# Fitting a nanobody to the helices and strand edge of a bacterial 5'-nucleotidase

This site on a bacterial 5'-nucleotidase poses a mixed chemical problem. An exposed strand offers backbone hydrogen bonds, the neighbouring helices present nonpolar side chains, and charged groups lie among them. A binder has to cover the greasy surface without stranding those charges. All structures and outcomes here come from a prediction model, and real binding may differ.

Target sequence: MPIDFTNTLVVGISSRALFDLEEENKIFEEQGVVAFREFQKQHETTILKKGTGFHIVKALLNLNKFAIDDKRLVEVIVMSKNSPETGLRVLNSIIQYELDITRSAFTGGEPLYDYIDAFSVDLFLSKDEEDVQKVIDSNSASAAFNL

Starting nanobody: QVQLQESGGGLVQAGGSLRLSCAASGNTDSIFMVGWYRQAPGKERELVASINNDDRTKYADSVKGRFTISRDNAKNTVYLQMNSLKPEDTAVYYCAALALFRLGPRRRPFLMDLYWGQGTQVTVSS

Predicted structure:
């Protein structure tokens, strides 16, 4: 069932932009995917540090204080290449920081730019310069910014 | 869609017990984890206990040995049994469920959606 996003700004933000995942990425690079998944499972409830996009997302979400009739002005969707079981830390961190984000989308390893239309993203925020450039080149979002 | 309905909160004296219930309805087969969170005035929200679809549980250090999370799959209900209650357990308790959805037929991406109950007040008096 399609969600009515009329008059709602849909912001897609990569998990690496929202949170600081440097330690976790180092484990992946040095020890591989099996060690990485086990580390994330063991640290499922350990809260991630704030990333470069954290404060702008929080500020955008605060605009919903002006919403009328429970119709949101801003919707934020976290977009991640990781599998759902490795994404639980991201969701737990969203909860702990009390970010008003309920939806996360996981591509299963595919580039994020391929899924902008599928998630109805208007504004795309990412630390991945290639993803941002591809979104711009494809005209799939109204705007995209490298963070 | 998933809907969560909480019950079982109230006023209790220190040392007493309460049992919170979180009844899930709608597309409950999509749920893979349910958790209880609490928030006291002026404090950050914290995880109290969680249970996944394999019945593996996790507890905050502050409640270990006193609280038990359990699940009744026939009723699609998750319980939080709270024993030896202390005044510092006073908070609004929220049930949250994580659901996983595949996008359309044969699409690879997944959505993970977070659903919240409305919260139930637990007040523990001295």

Numbering is sequential along each chain and follows no antibody scheme. Each candidate is built on the baseline, the best design so far, and compared with it.

## 1. M33->N, K58->Y, D113->Y

The binder's M33 in CDR1 only grazes target E44 and L88, while K58 in CDR2 and D113 in CDR3 form salt bridges to target E44 and R103. The candidate is a far poorer predicted binder, with no reliable placement on the target. Removing both charge pairs is a plausible cause.

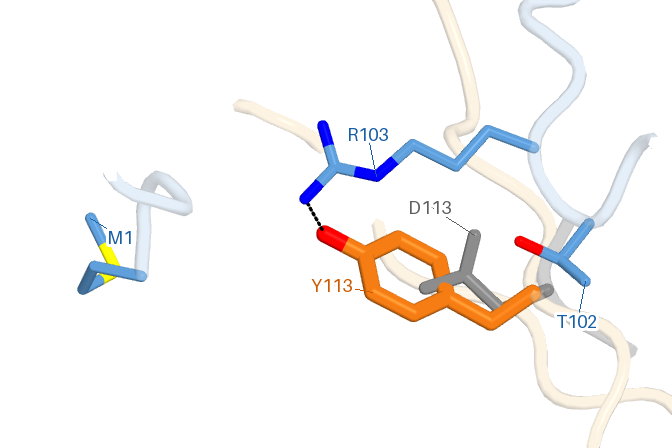
D113->Y near target T102 and R103, with the old side chain gray, the new one orange and target residues blue. Here and below, any dashes link polar atoms that lie close in one sampled model; the text goes by what most predictions agree on, which may be fewer bonds.

## 2. F110->L, L111->I, M112->H

In CDR3, F110 and M112 pair with the target's backbone at F106 and S104, and both touch its P84. Between them, L111 lies against target R103, A105 and F119. The edits are predicted to be severely damaging, leaving no dependable pose. Polar histidine may suit the greasy patch poorly, though its effect is not isolated.

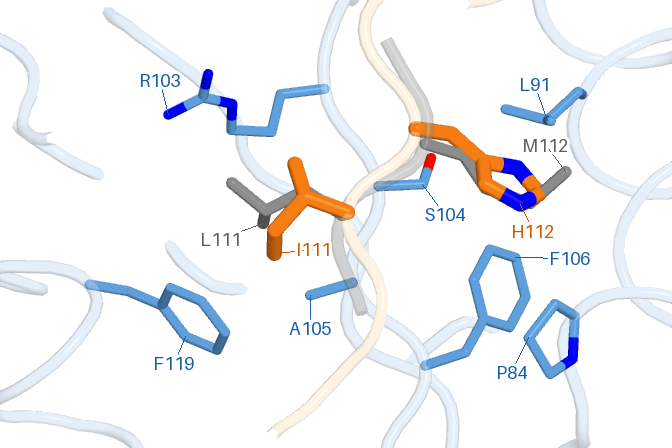
M112->H and L111->I among target P84, L91, A105 and F119.

## 3. K58->R, F110->N, L111->E, D113->I

Binder K58 and D113 pair with target E44 and R103, while F110 and L111 cover target P84 and F119. Predicted binding falls sharply, and the model cannot settle on a complex. Probably the chemistry is inverted: polar groups replace hydrophobic ones, and a hydrocarbon replaces the acid.

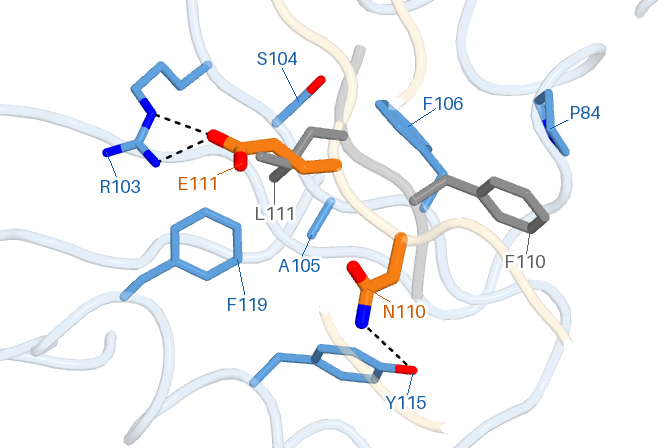
F110->N and L111->E beside target P84, R103, F106 and F119.

## 4. K58->V, R108->P, P109->A

Binder K58 pairs with target E44. In CDR3, R108 skims target F106 and T107, and P109 rests on target Y115. This is a better predicted binder and becomes the baseline.

P108 now meets target E110, A109 touches target T107 and Y115, and binder L103 and R107 also reach Y115. Framework Y37 gains a hydrogen bond to target N92. Shifting the proline may reshape the loop favorably. V58 gives up the salt bridge, which therefore looks dispensable.

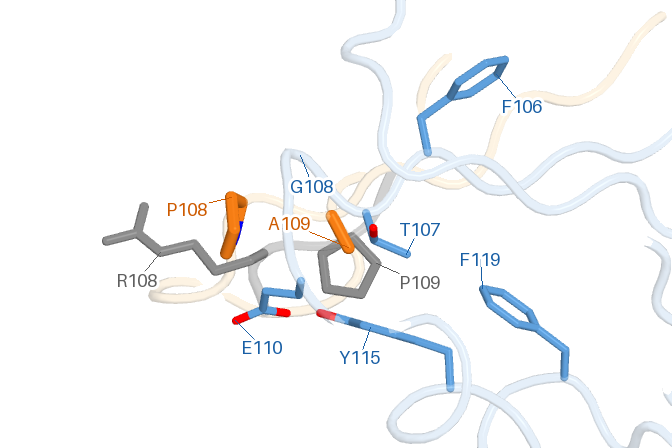
P109->A and R108->P near target T107, E110 and Y115.

## 5. A109->I, L111->N, D113->T, L114->M

Binder A109 touches target T107 and Y115, L111 and D113 both engage target R103, and L114 contacts target I95 while pairing with the T102 backbone. The set is predicted to be heavily damaging, and no trustworthy pose emerges. Losing both the hydrophobe at 111 and the acid at 113 could explain this.

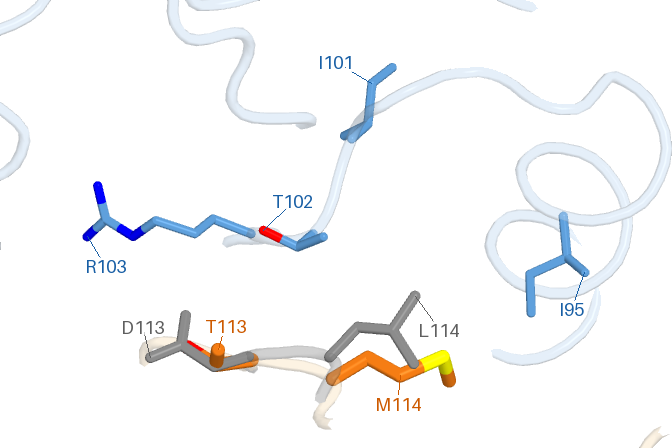
L114->M and D113->T beside target I95, T102 and R103.

## 6. L103->I, F110->E, M112->L

The binder's L103 lies against target Y115 and F119, while F110 and M112 share target P84. The result is a poorer predicted binder. Strand pairing survives, but I103 loses target Y115 and binder P108 leaves target E110. I suspect the glutamate most, since it puts a charge against a nonpolar proline ring.

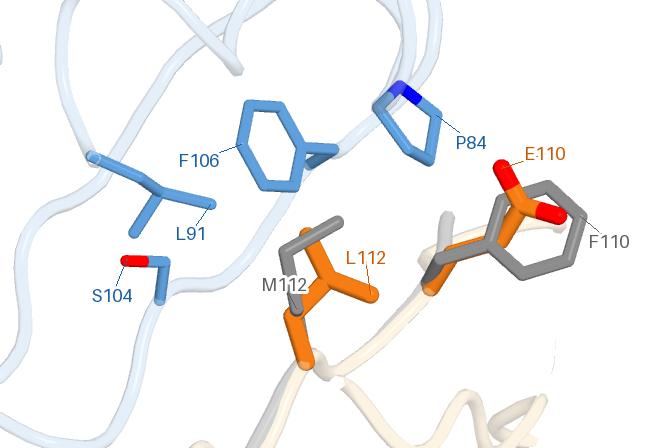
M112->L and F110->E near target P84, L91 and F106.

## 7. F110->I, L114->F

Binder F110 covers target P84, and L114 sits against target I95 and T102. Together the edits are predicted to be damaging. The backbone bonds hold and F114 even adds target L91 and I101, so the contacts do not explain the decline. Losing the ring at 110 or crowding at 114 might.

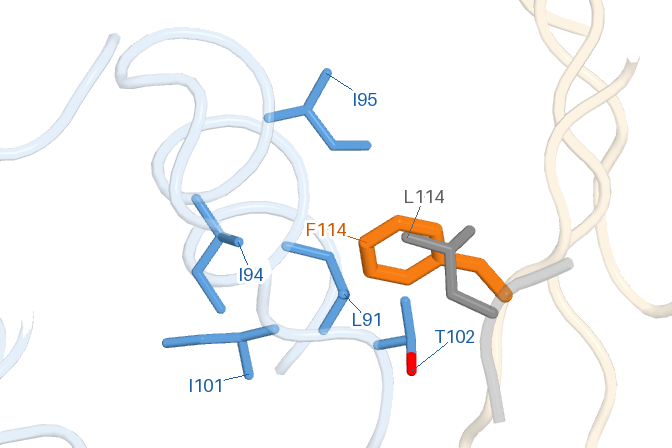
L114->F among target L91, I95, I101 and T102.

## 8. L100->F, D113->G

In CDR3, L100 touches target P84 and D113 pairs with target R103. This candidate is a much poorer predicted binder, with an uncertain placement. Glycine removes the charge and may loosen the paired strand, although the bulkier F100 could also contribute.

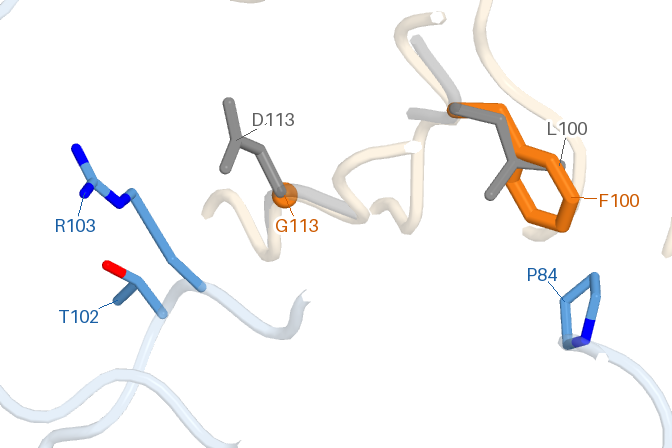
D113->G and L100->F near target P84, T102 and R103.

## 9. F32->Y, G104->I

The binder's F32 in CDR1 leans on target L88, whereas G104 in CDR3 has no consistent partner. The pair is predicted to be advantageous and is carried forward. Y32 turns to target E85, I104 reaches target Y115 and A118, and binder R107 gains a salt bridge to target D114. Covering more of that helix with a nonpolar side chain is a likely benefit.

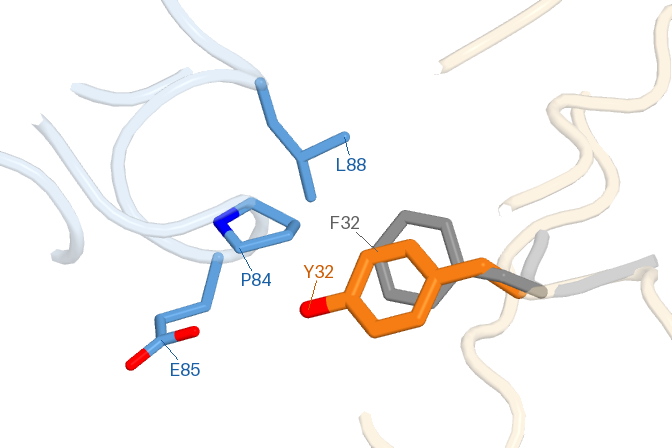
F32->Y beside target P84, E85 and L88.

## 10. F110->L, L111->Y, L114->W

Binder F110 contacts target P84, L111 contacts target R103 and F119, and L114 lies against target L91 and I95 while bonding to the T102 backbone. The edits are predicted to be strongly damaging.

Y111 adds a hydrogen bond to target R103, but W114 loses the backbone pairing and target I95. Framework Q39 also lets go of target E98. The large rings may be prying this end of the strand away.

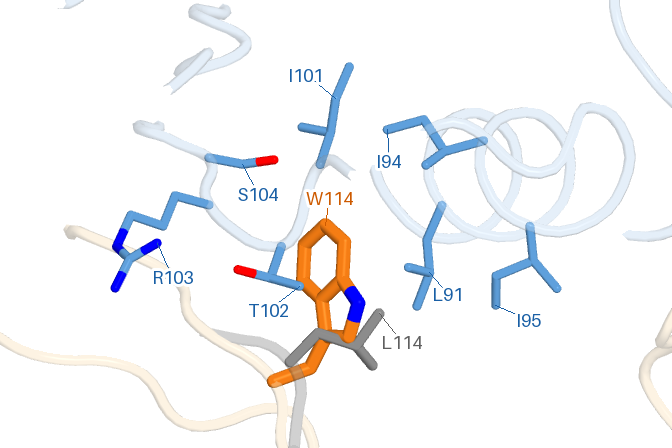
L114->W among target L91, I95, I101 and T102.

## 11. N52->L, L103->I, F110->W

Binder N52 in CDR2 makes no lasting contact, L103 touches target A118 and F119, and F110 covers target P84. The candidate is a better predicted binder and takes over as the baseline.

L52 finds target L88, I103 nestles against target A105, Y115 and F119, and W110 keeps both the P84 contact and the backbone pairing. Added hydrophobic coverage probably outweighs binder Y32 leaving target E85. L103->I also appeared in candidate 6, so it is not inherently ruinous.

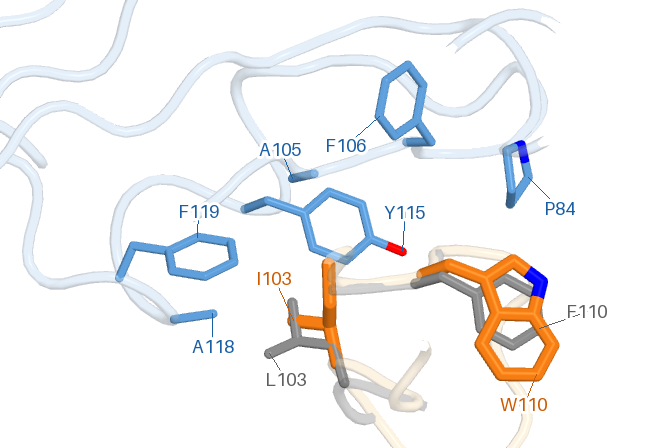
F110->W and L103->I near target P84, A105, Y115 and F119.

## 12. Y32->W, L98->I, R107->Y

The binder's Y32 now touches target L88, and L98 in CDR3 touches target L91. Binder R107 forms salt bridges to target E110 and D114 and a hydrogen bond to Y115. This combination gives a poorer predicted binder.

W32 spreads across target P84, E85 and L88, but I98 only brushes L91, and Y107 merely rests on Y115. Leaving the acidic patch without its arginine is the likeliest cost.

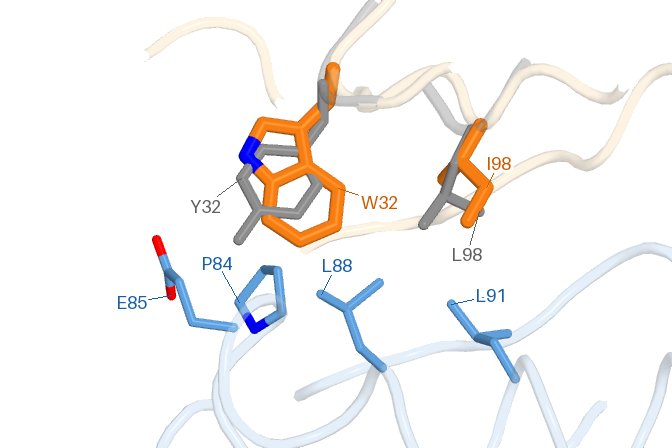
Y32->W and L98->I near target P84, E85, L88 and L91.

## 13. L98->I, L100->K, M112->L, D113->E

Binder L98 touches target L91, L100 and M112 meet target P84, and D113 by now only grazes target T102 and R103. These edits are predicted to be advantageous, and all enter the baseline.

E113 restores the salt bridge to target R103, plausibly through its longer reach. L112 adds target L91, while I98 and K100 keep their predecessors' partners. These gains appear to offset small losses, including framework E44's hydrogen bond to target Q96.

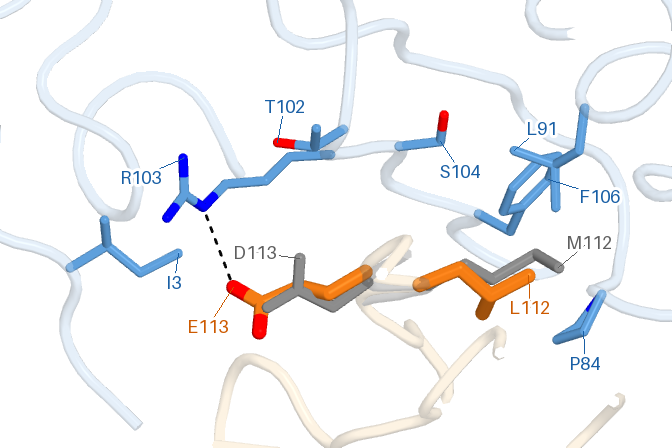
M112->L and D113->E beside target P84, L91, R103 and F106.

## 14. A109->N, L111->I, L112->V

Binder A109 touches target T107 and Y115, L111 touches target R103 and F119, and L112 touches target P84, L91 and F106. The candidate is a poorer predicted binder.

N109 hydrogen-bonds to target Y115 but leaves T107, and V112 keeps its partners. I111 trades target R103 for A105, which binder I103 loses. Branching near the backbone may fit less well here, though with new polar bonds forming too, the contacts give no clear answer.

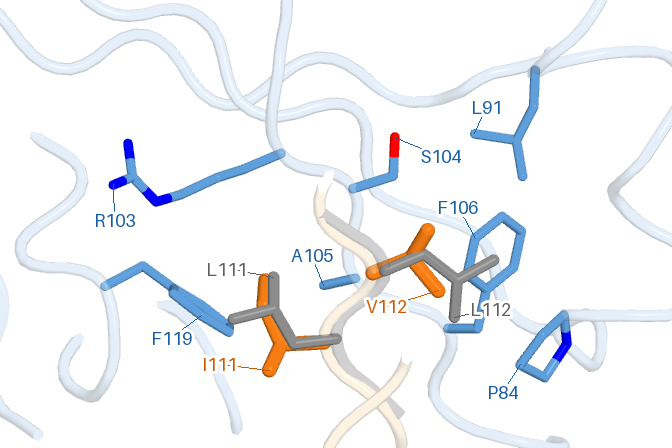
L112->V and L111->I among target L91, R103, A105 and F119.

## 15. P108->S, A109->G

Binder P108 rests against target E110, and A109 against target T107 and Y115. The edits are predicted to be tolerated, with essentially no change, and the baseline stays. S108 hydrogen-bonds to target E110 and the T107 backbone, and G109 bonds through its own backbone to target Y115. These bonds may just repay the lost packing and rigidity.

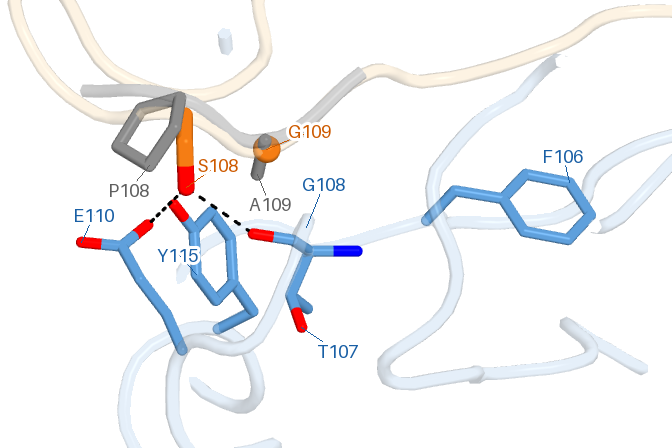
P108->S and A109->G near target T107, E110 and Y115.

## What this target wants

The best design is candidate 13, which accumulates the edits of candidates 4, 9 and 11 along with its own. It is a far better predicted binder than the starting nanobody, with a confidently modelled interface.

Final sequence: QVQLQESGGGLVQAGGSLRLSCAASGNTDSIYMVGWYRQAPGKERELVASILNDDRTVYADSVKGRFTISRDNAKNTVYLQMNSLKPEDTAVYYCAAIAKFRIIPRRPAWLLELYWGQGTQVTVSS

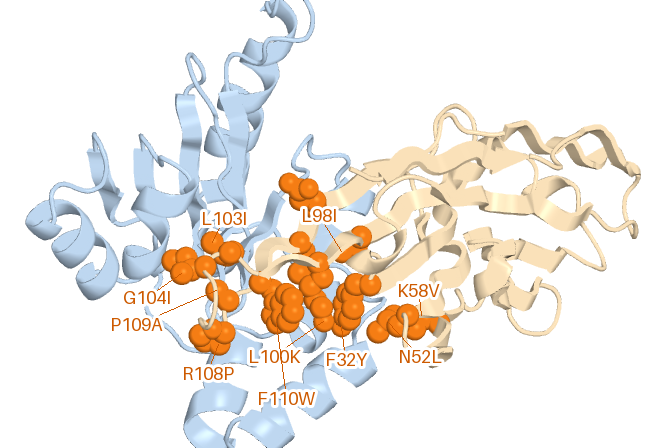
The final complex, with the target pale blue, the binder pale orange and side chains that differ from the start as orange spheres.

Because edits came in groups, individual preferences remain inferences. Above all, the predictions favor a CDR3 whose positions 110, 112 and 114 pair with the target's backbone at F106, S104 and T102. Along that stretch they favor an aromatic at 110, leucine at 111 and 114, and leucine or methionine at 112. Position 113 appears to need an acid facing target R103, since every candidate without one loses a reliable pose.

Around this core, the predictions favor aliphatic side chains at binder 103 and 104 against target Y115 and F119, a small residue at 109, and arginine at 107 for target E110 and D114. Binder Y32, L52 and I98 cover target L88 and L91, while framework Y37, R45 and W116 surround target I95.

The things to avoid, on these predictions, are polar side chains at binder 110 to 112, large rings at 114, and removal of the charges at 107 and 113. Extra contacts seem to count for little when they disturb the strand pairing.